# Mutating a minibinder against an SCP2 domain

The target is an SCP2 domain-containing protein from Betaproteobacteria, possibly one domain of a longer chain.

Target sequence: MLSVLEKFKIDVNANAQIQRIVKGWNTEILLEEKDASASYFLDVKDGKIDSVRQFEKGSDPDHQTKIVCDQEIMQGLFEGRVNAIRANNDGLLEIYGGMSDQVKFDAIAIILWGIC

Starting binder, 63 residues: SNVRVYTVTEEEAYEIISIIEEALKGKGVEINVVQSKEDRVIYMFIRDEKGNELIIVFKLLPQ

The site is mostly helical. It includes target Gln17, Arg20 and Ile21, a stretch around Ile85 and Asn89, and the helical run from Met99 to Ile111, followed by a loop carrying Ile115. The binder faces it with one helix and several strands.

Every structure and every change in binding here is a computational prediction, unconfirmed by measurement. Each mutant is made from the working design, the best sequence so far, and is compared with it.

## Binder strand 3 and the helix

D48Y replaces binder Asp48, which lies on strand 3 against target Ile115. Introduced into the working design, it produces a large predicted loss in binding. The tyrosine still meets target Ile115, but the binder shifts, and its Ile19 loses contact with target Gln17 and Arg20. The ring may be too bulky to fit beside the loop without moving the whole binder. Asp48 stays.

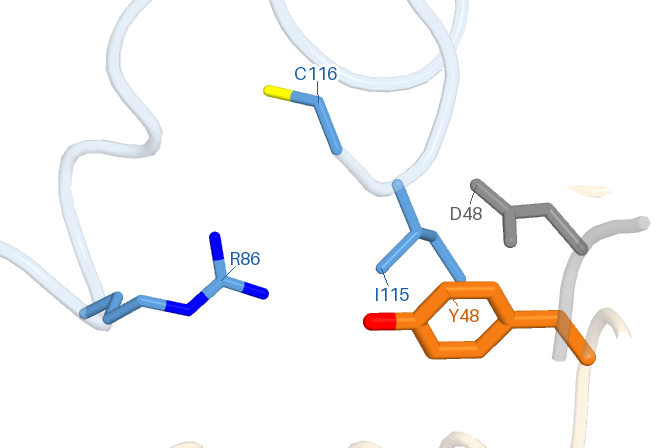
D48Y near target Arg86, Ile115 and Cys116, with the old side chain gray, the new one orange and target residues blue. Each close-up shows one of several predicted models, with close polar atoms joined by dashes; the discussion ignores those that don't recur across predictions.

Next is E12K, a charge reversal on the binder helix, where Glu12 only grazes target Lys104. Predicted affinity for the target: worsened. Lys12 makes a hydrogen bond to the backbone of target Ile21. A positive charge near target Lys104 plausibly costs more than that bond returns, and the mutation is dropped.

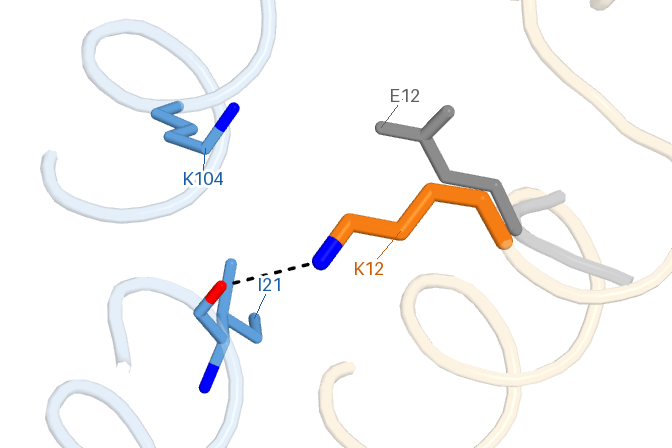
E12K with target Ile21 and Lys104.

E22Y removes the salt bridge between binder Glu22, on the helix, and target Arg20, while I46W enlarges a strand 3 residue resting on target Ile115. The modelled binding of this double mutant is far weaker than that of the working design. No reliable bound arrangement emerges, so there are no new contacts to interpret. The lost charge pair, the added bulk or both could be responsible. Neither mutation is kept.

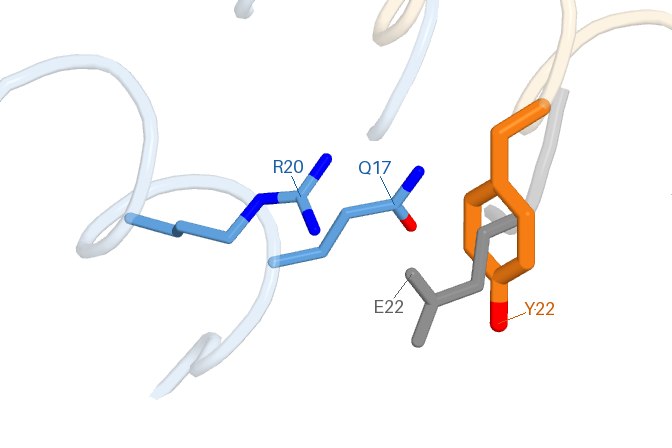
E22Y with target Gln17 and Arg20.

I19T changes binder Ile19, a helix residue lying against target Gln17, Arg20 and Ile21. Relative to the working design, the mutant is predicted to be a better binder. Thr19 keeps the packing with target Gln17 and Ile21. A smaller side chain with a hydroxyl may suit this partly polar patch, although the contacts do not clearly explain the gain. I19T enters the working design.

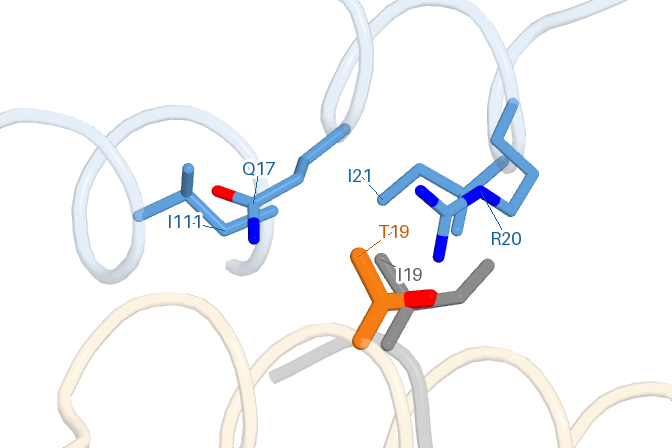
I19T among target Gln17, Arg20, Ile21 and Ile111.

## Binder strands 1 and 4

Y6K replaces binder Tyr6 on strand 1, which covers target Met99, Val103 and Asp106 and hydrogen bonds to that aspartate. The computed effect on binding, judged against the working design, is a large reduction. Lys6 merely brushes target Met99, and binder Arg4 loses its hydrogen bond to target Asn88. Some packing appears elsewhere, but the lysine forms no salt bridge with target Asp106. A flexible charged chain seems a poor substitute for a ring that both packs and donates a hydrogen bond. Tyr6 stays.

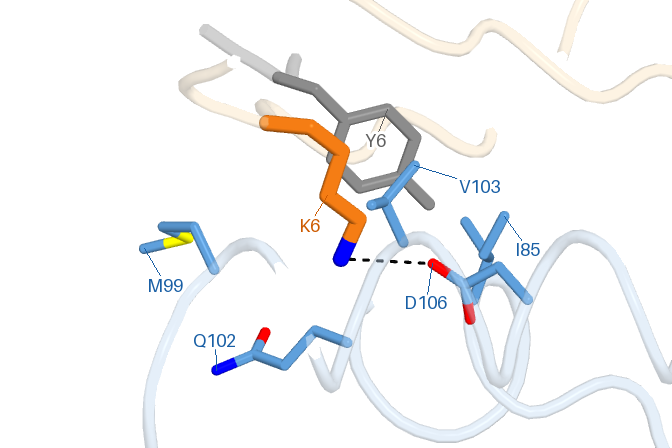
Y6K with target Ile85, Met99, Gln102, Val103 and Asp106.

E53Q and I56L both fall on binder strand 4. Glu53 has only glancing contact with target Arg86 and Ile115, as does Ile56 with target Ile110. For binding to the target, the pair is predicted to be beneficial. Both new residues remain peripheral, with Leu56 also just reaching target Ile85. Elsewhere, binder Arg4, Ile16 and Ile20 gain packing against target Asp106, Val103 and Ala107, respectively. The binder may be seating more closely, though neither mutation can be credited alone. Both are carried forward.

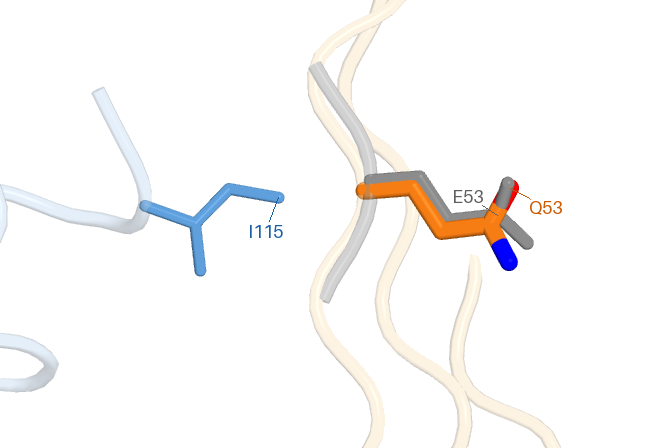
E53Q beside target Ile115.

## The patch around target Arg20

V3T alters binder Val3 on strand 1, which has a backbone hydrogen bond to target Asn89. It comes with T19H, where binder Thr19 currently touches target Gln17, Arg20 and Ile21 and hydrogen bonds to the arginine. Together they produce a predicted loss in binding. Thr3 preserves the backbone bond, while His19 hydrogen bonds to target Gln17 in place of Arg20. The larger ring may fit this patch less well, but V3T could also contribute. Both are set aside.

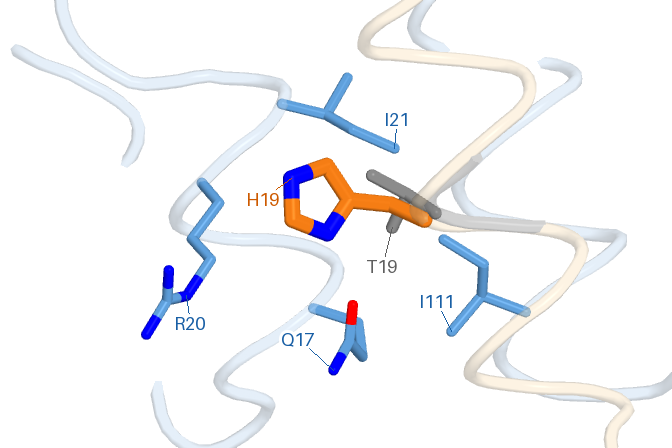
T19H with target Gln17, Arg20, Ile21 and Ile111.

T19V removes the hydroxyl from the same binder threonine, and R47Y replaces binder Arg47, a strand 3 residue that skims target Ile115. Expected affinity for the target: maintained. Val19 lies against target Gln17, Ile21 and Ile111, and Tyr47 stays marginal. New hydrophobic contact may offset the lost hydrogen bond to target Arg20. The working design is unchanged.

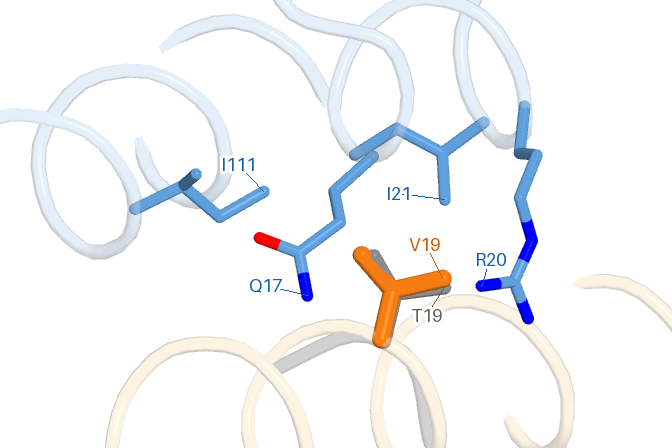
T19V with target Gln17, Arg20, Ile21 and Ile111.

## The face around target Asp106

R4I replaces binder Arg4 on strand 1, which packs against target Ile85 and Asp106, hydrogen bonds to Asn88 and forms a salt bridge with Asp106. Its partner Q53Y changes a residue at the fringe of target Arg86 and Ile115. This mutant's predicted binding is on par with that of the working design. Ile4 gives up the polar bonds and sits against target Ile85 and Gln102, while Tyr53 gains a backbone hydrogen bond to target Arg86. Gains and losses may cancel, and neither mutation is adopted.

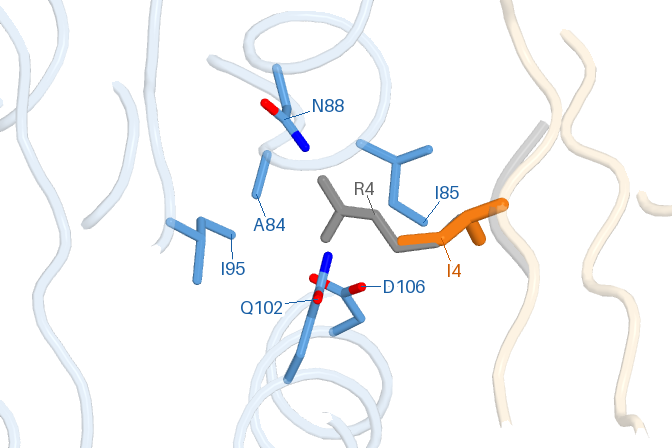
R4I with nearby target residues, including Ile85, Asn88, Gln102 and Asp106.

Y6W and I20F enlarge two central binder residues. Tyr6 touches target Val103 and hydrogen bonds to Asp106, and Ile20, on the helix, meets target Ala107 and Ile110. Relative to the working design, the pair makes a far poorer binder in the prediction. Trp6 keeps the hydrogen bond and extends to target Ala107 and Ile110, while Phe20 adds target Ile21 and Ile111. However, binder Arg4, Ile16 and Leu54 each lose some packing. Two large rings over the same surface may prop their neighbours away from it. Both are dropped.

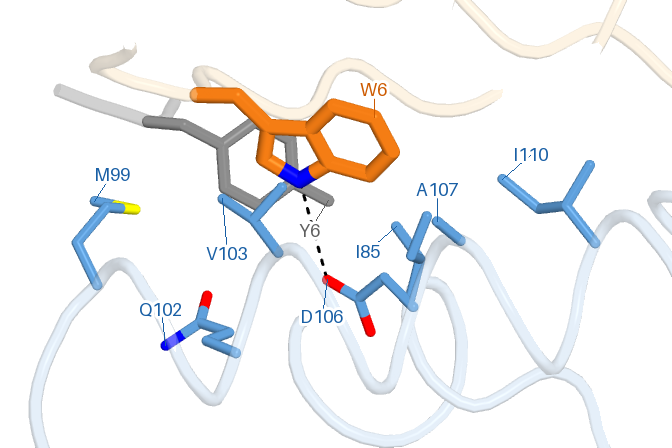
Y6W with nearby target residues, including Val103, Asp106, Ala107 and Ile110.

## Along the binder helix and beside target Ile115

E12A removes the salt bridge that binder Glu12 now makes with target Lys104, and R47K swaps a side chain that hardly reaches target Ile115. The predicted effect on binding, judged against the working design, is neutral. Ala12 has no lasting target contact, Lys47 remains peripheral, and binder Ile16 picks up target Ile21. The salt bridge appears to be worth little, as is common for charge pairs open to water. Neither mutation is retained.

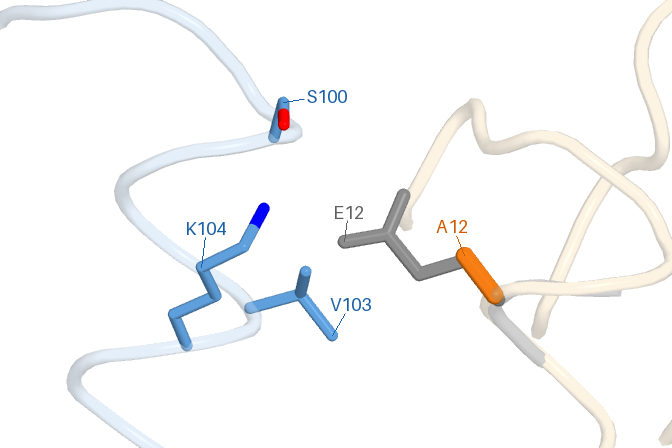
E12A with target Ser100, Val103 and Lys104.

T19I restores the original isoleucine where binder Thr19 hydrogen bonds to target Arg20, and I46L reshapes a side chain lying on target Ile115. For modelled binding, the combination is neutral. Ile19 touches target Gln17, Arg20 and Ile21, and Leu46 keeps its contact with the loop. Since I19T alone was favourable earlier, either I46L compensates or threonine's advantage depends on the surrounding sequence. The working design keeps Thr19 and Ile46.

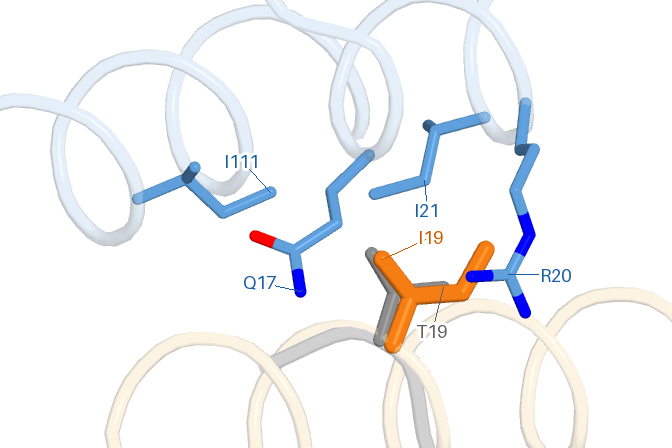
T19I with target Gln17, Arg20, Ile21 and Ile111.

## Around target Gln102 and Lys104

R4Y replaces the binder arginine that bonds to target Asn88 and Asp106, while R47E reverses a charge at the edge of target Ile115. Introduced into the working design, they produce a computed loss in binding. Tyr4 touches target Ile85 and hydrogen bonds to Gln102, but the salt bridge is gone, as is the backbone bond from binder Val3 to target Asn89. The rigid ring may displace strand 1, though a cost from R47E cannot be excluded. Both are discarded.

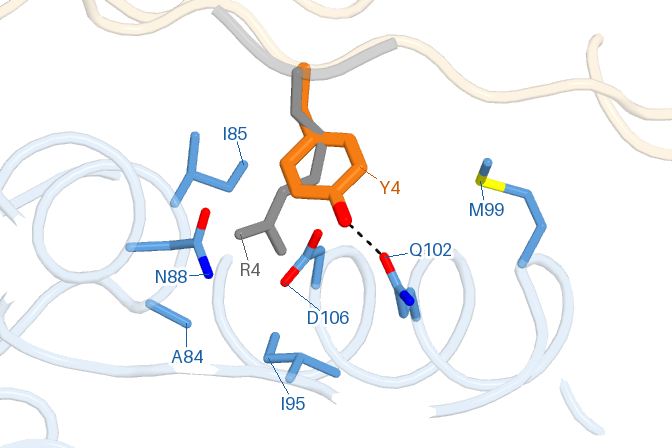
R4Y with nearby target residues, including Ile85, Asn88, Gln102 and Asp106.

R4K and E12L change the binder residues that form salt bridges with target Asp106 and Lys104, respectively. Predicted affinity for the target: improved. Lys4 retains the salt bridge and the contact with target Ile85, and hydrogen bonds to target Gln102 instead of Asn88. Leu12 settles against target Ser100, Val103 and Lys104. Binder Val8 also gains target Met99, and binder Ile16 gains target Ile21 and Ala107. Broader hydrophobic packing with the Asp106 charge pair intact is a likely explanation, although the two mutations are not tested separately. Both join the working design.

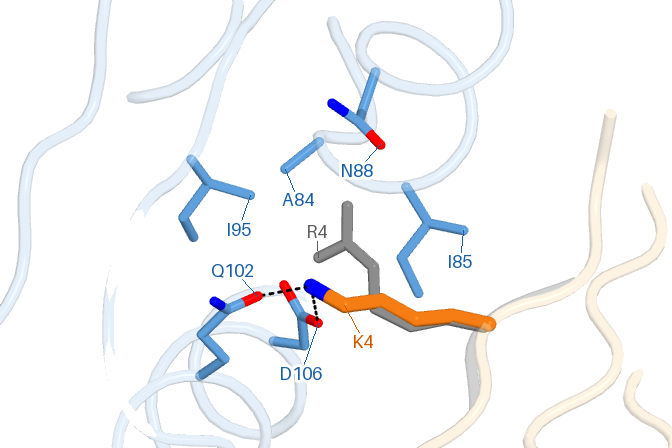
R4K with nearby target residues, including Ile85, Asn88, Gln102 and Asp106.

## Binder strands 4 and 2

N52L replaces binder Asn52, which leans on target Ile115 from strand 4. The mutant's expected binding is about equal to that of the working design. Leu52 makes no consistent target contact, and at the start of the binder chain Asn2 takes over from Ser1 in hydrogen bonding to target Asn89. The contact at position 52 seems dispensable, or is offset by such adjustments. Asn52 stays.

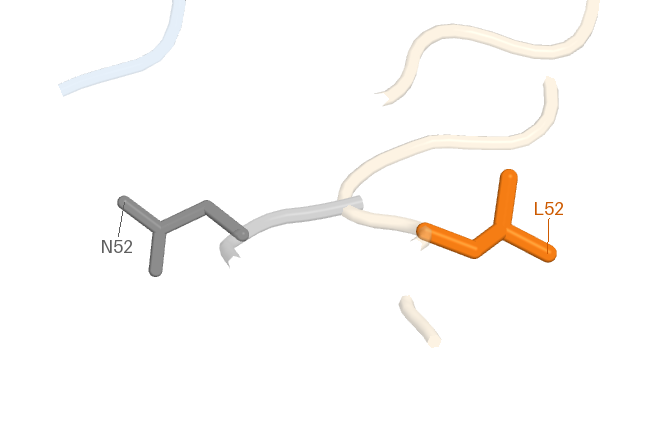
N52L, with the old binder laid onto the new pose.

S36D adds a negative charge on binder strand 2, where Ser36 has no persistent contact with the target. Relative to the working design, the mutant is predicted to be an equivalent binder. Asp36 does not engage the target either, which probably explains the result. The mutation is not kept.

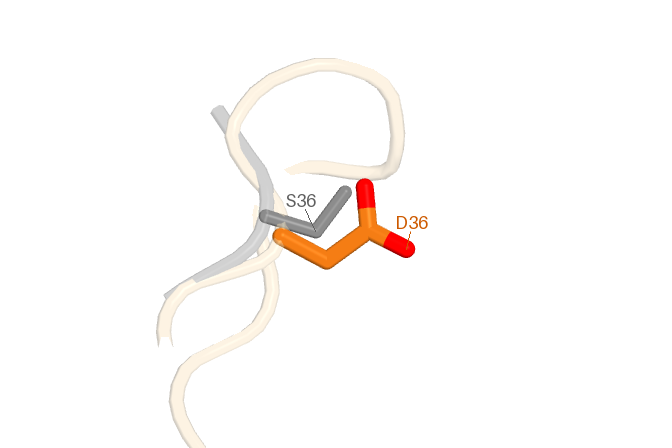
S36D, with no target residue close enough to be drawn.

## The whole interface

The best design overall carries R4K, E12L, I19T, E53Q and I56L. It is predicted to bind far better than the starting design, and its interface is modelled with confidence.

Final sequence: SNVKVYTVTEELAYEIISTIEEALKGKGVEINVVQSKEDRVIYMFIRDEKGNQLILVFKLLPQ

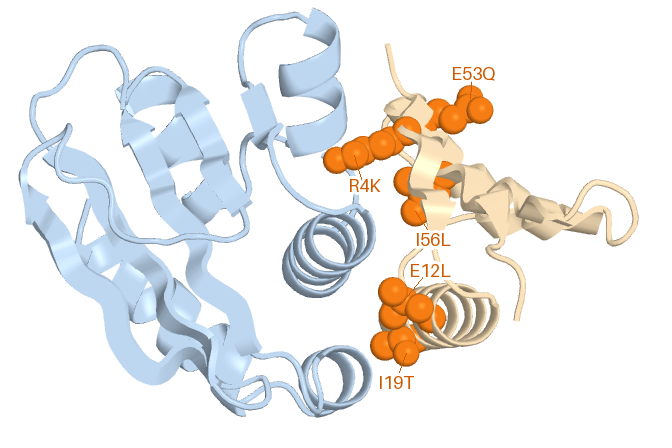
The final complex, with the target pale blue, the binder pale orange and side chains that differ from the start as orange spheres.

The predictions favour a binder whose first strand combines packing with polar bonds. Binder Ser1 and Val3 make backbone hydrogen bonds to target Asn89, while binder Lys4 and Tyr6 converge on target Asp106. Tyrosine is the preferred residue among those tried at position 6. A flexible positive side chain suits position 4, although isoleucine is tolerated alongside Q53Y.

On the binder helix, they favour medium aliphatic side chains at positions 12, 16 and 20, over the target surface around Val103, Ala107 and Ile110. Threonine suits position 19, with valine and isoleucine tolerated in double mutants, and binder Glu15 and Glu22 pair with target Arg20. Binder Ile46, Asp48 and Leu54 gather around target Ile115, with the leucine also reaching target Ile85 and Ile110. Binder Gln53 and Leu56 are favoured as a pair despite little direct contact.

The predictions disfavour lysine at binder positions 6 and 12, and new aromatic bulk where the binder already packs against the target. That cost is isolated only for D48Y, but double mutants with larger rings at positions 4, 6, 19, 20, 22 and 46 point the same way, even when the new ring itself touches more of the target.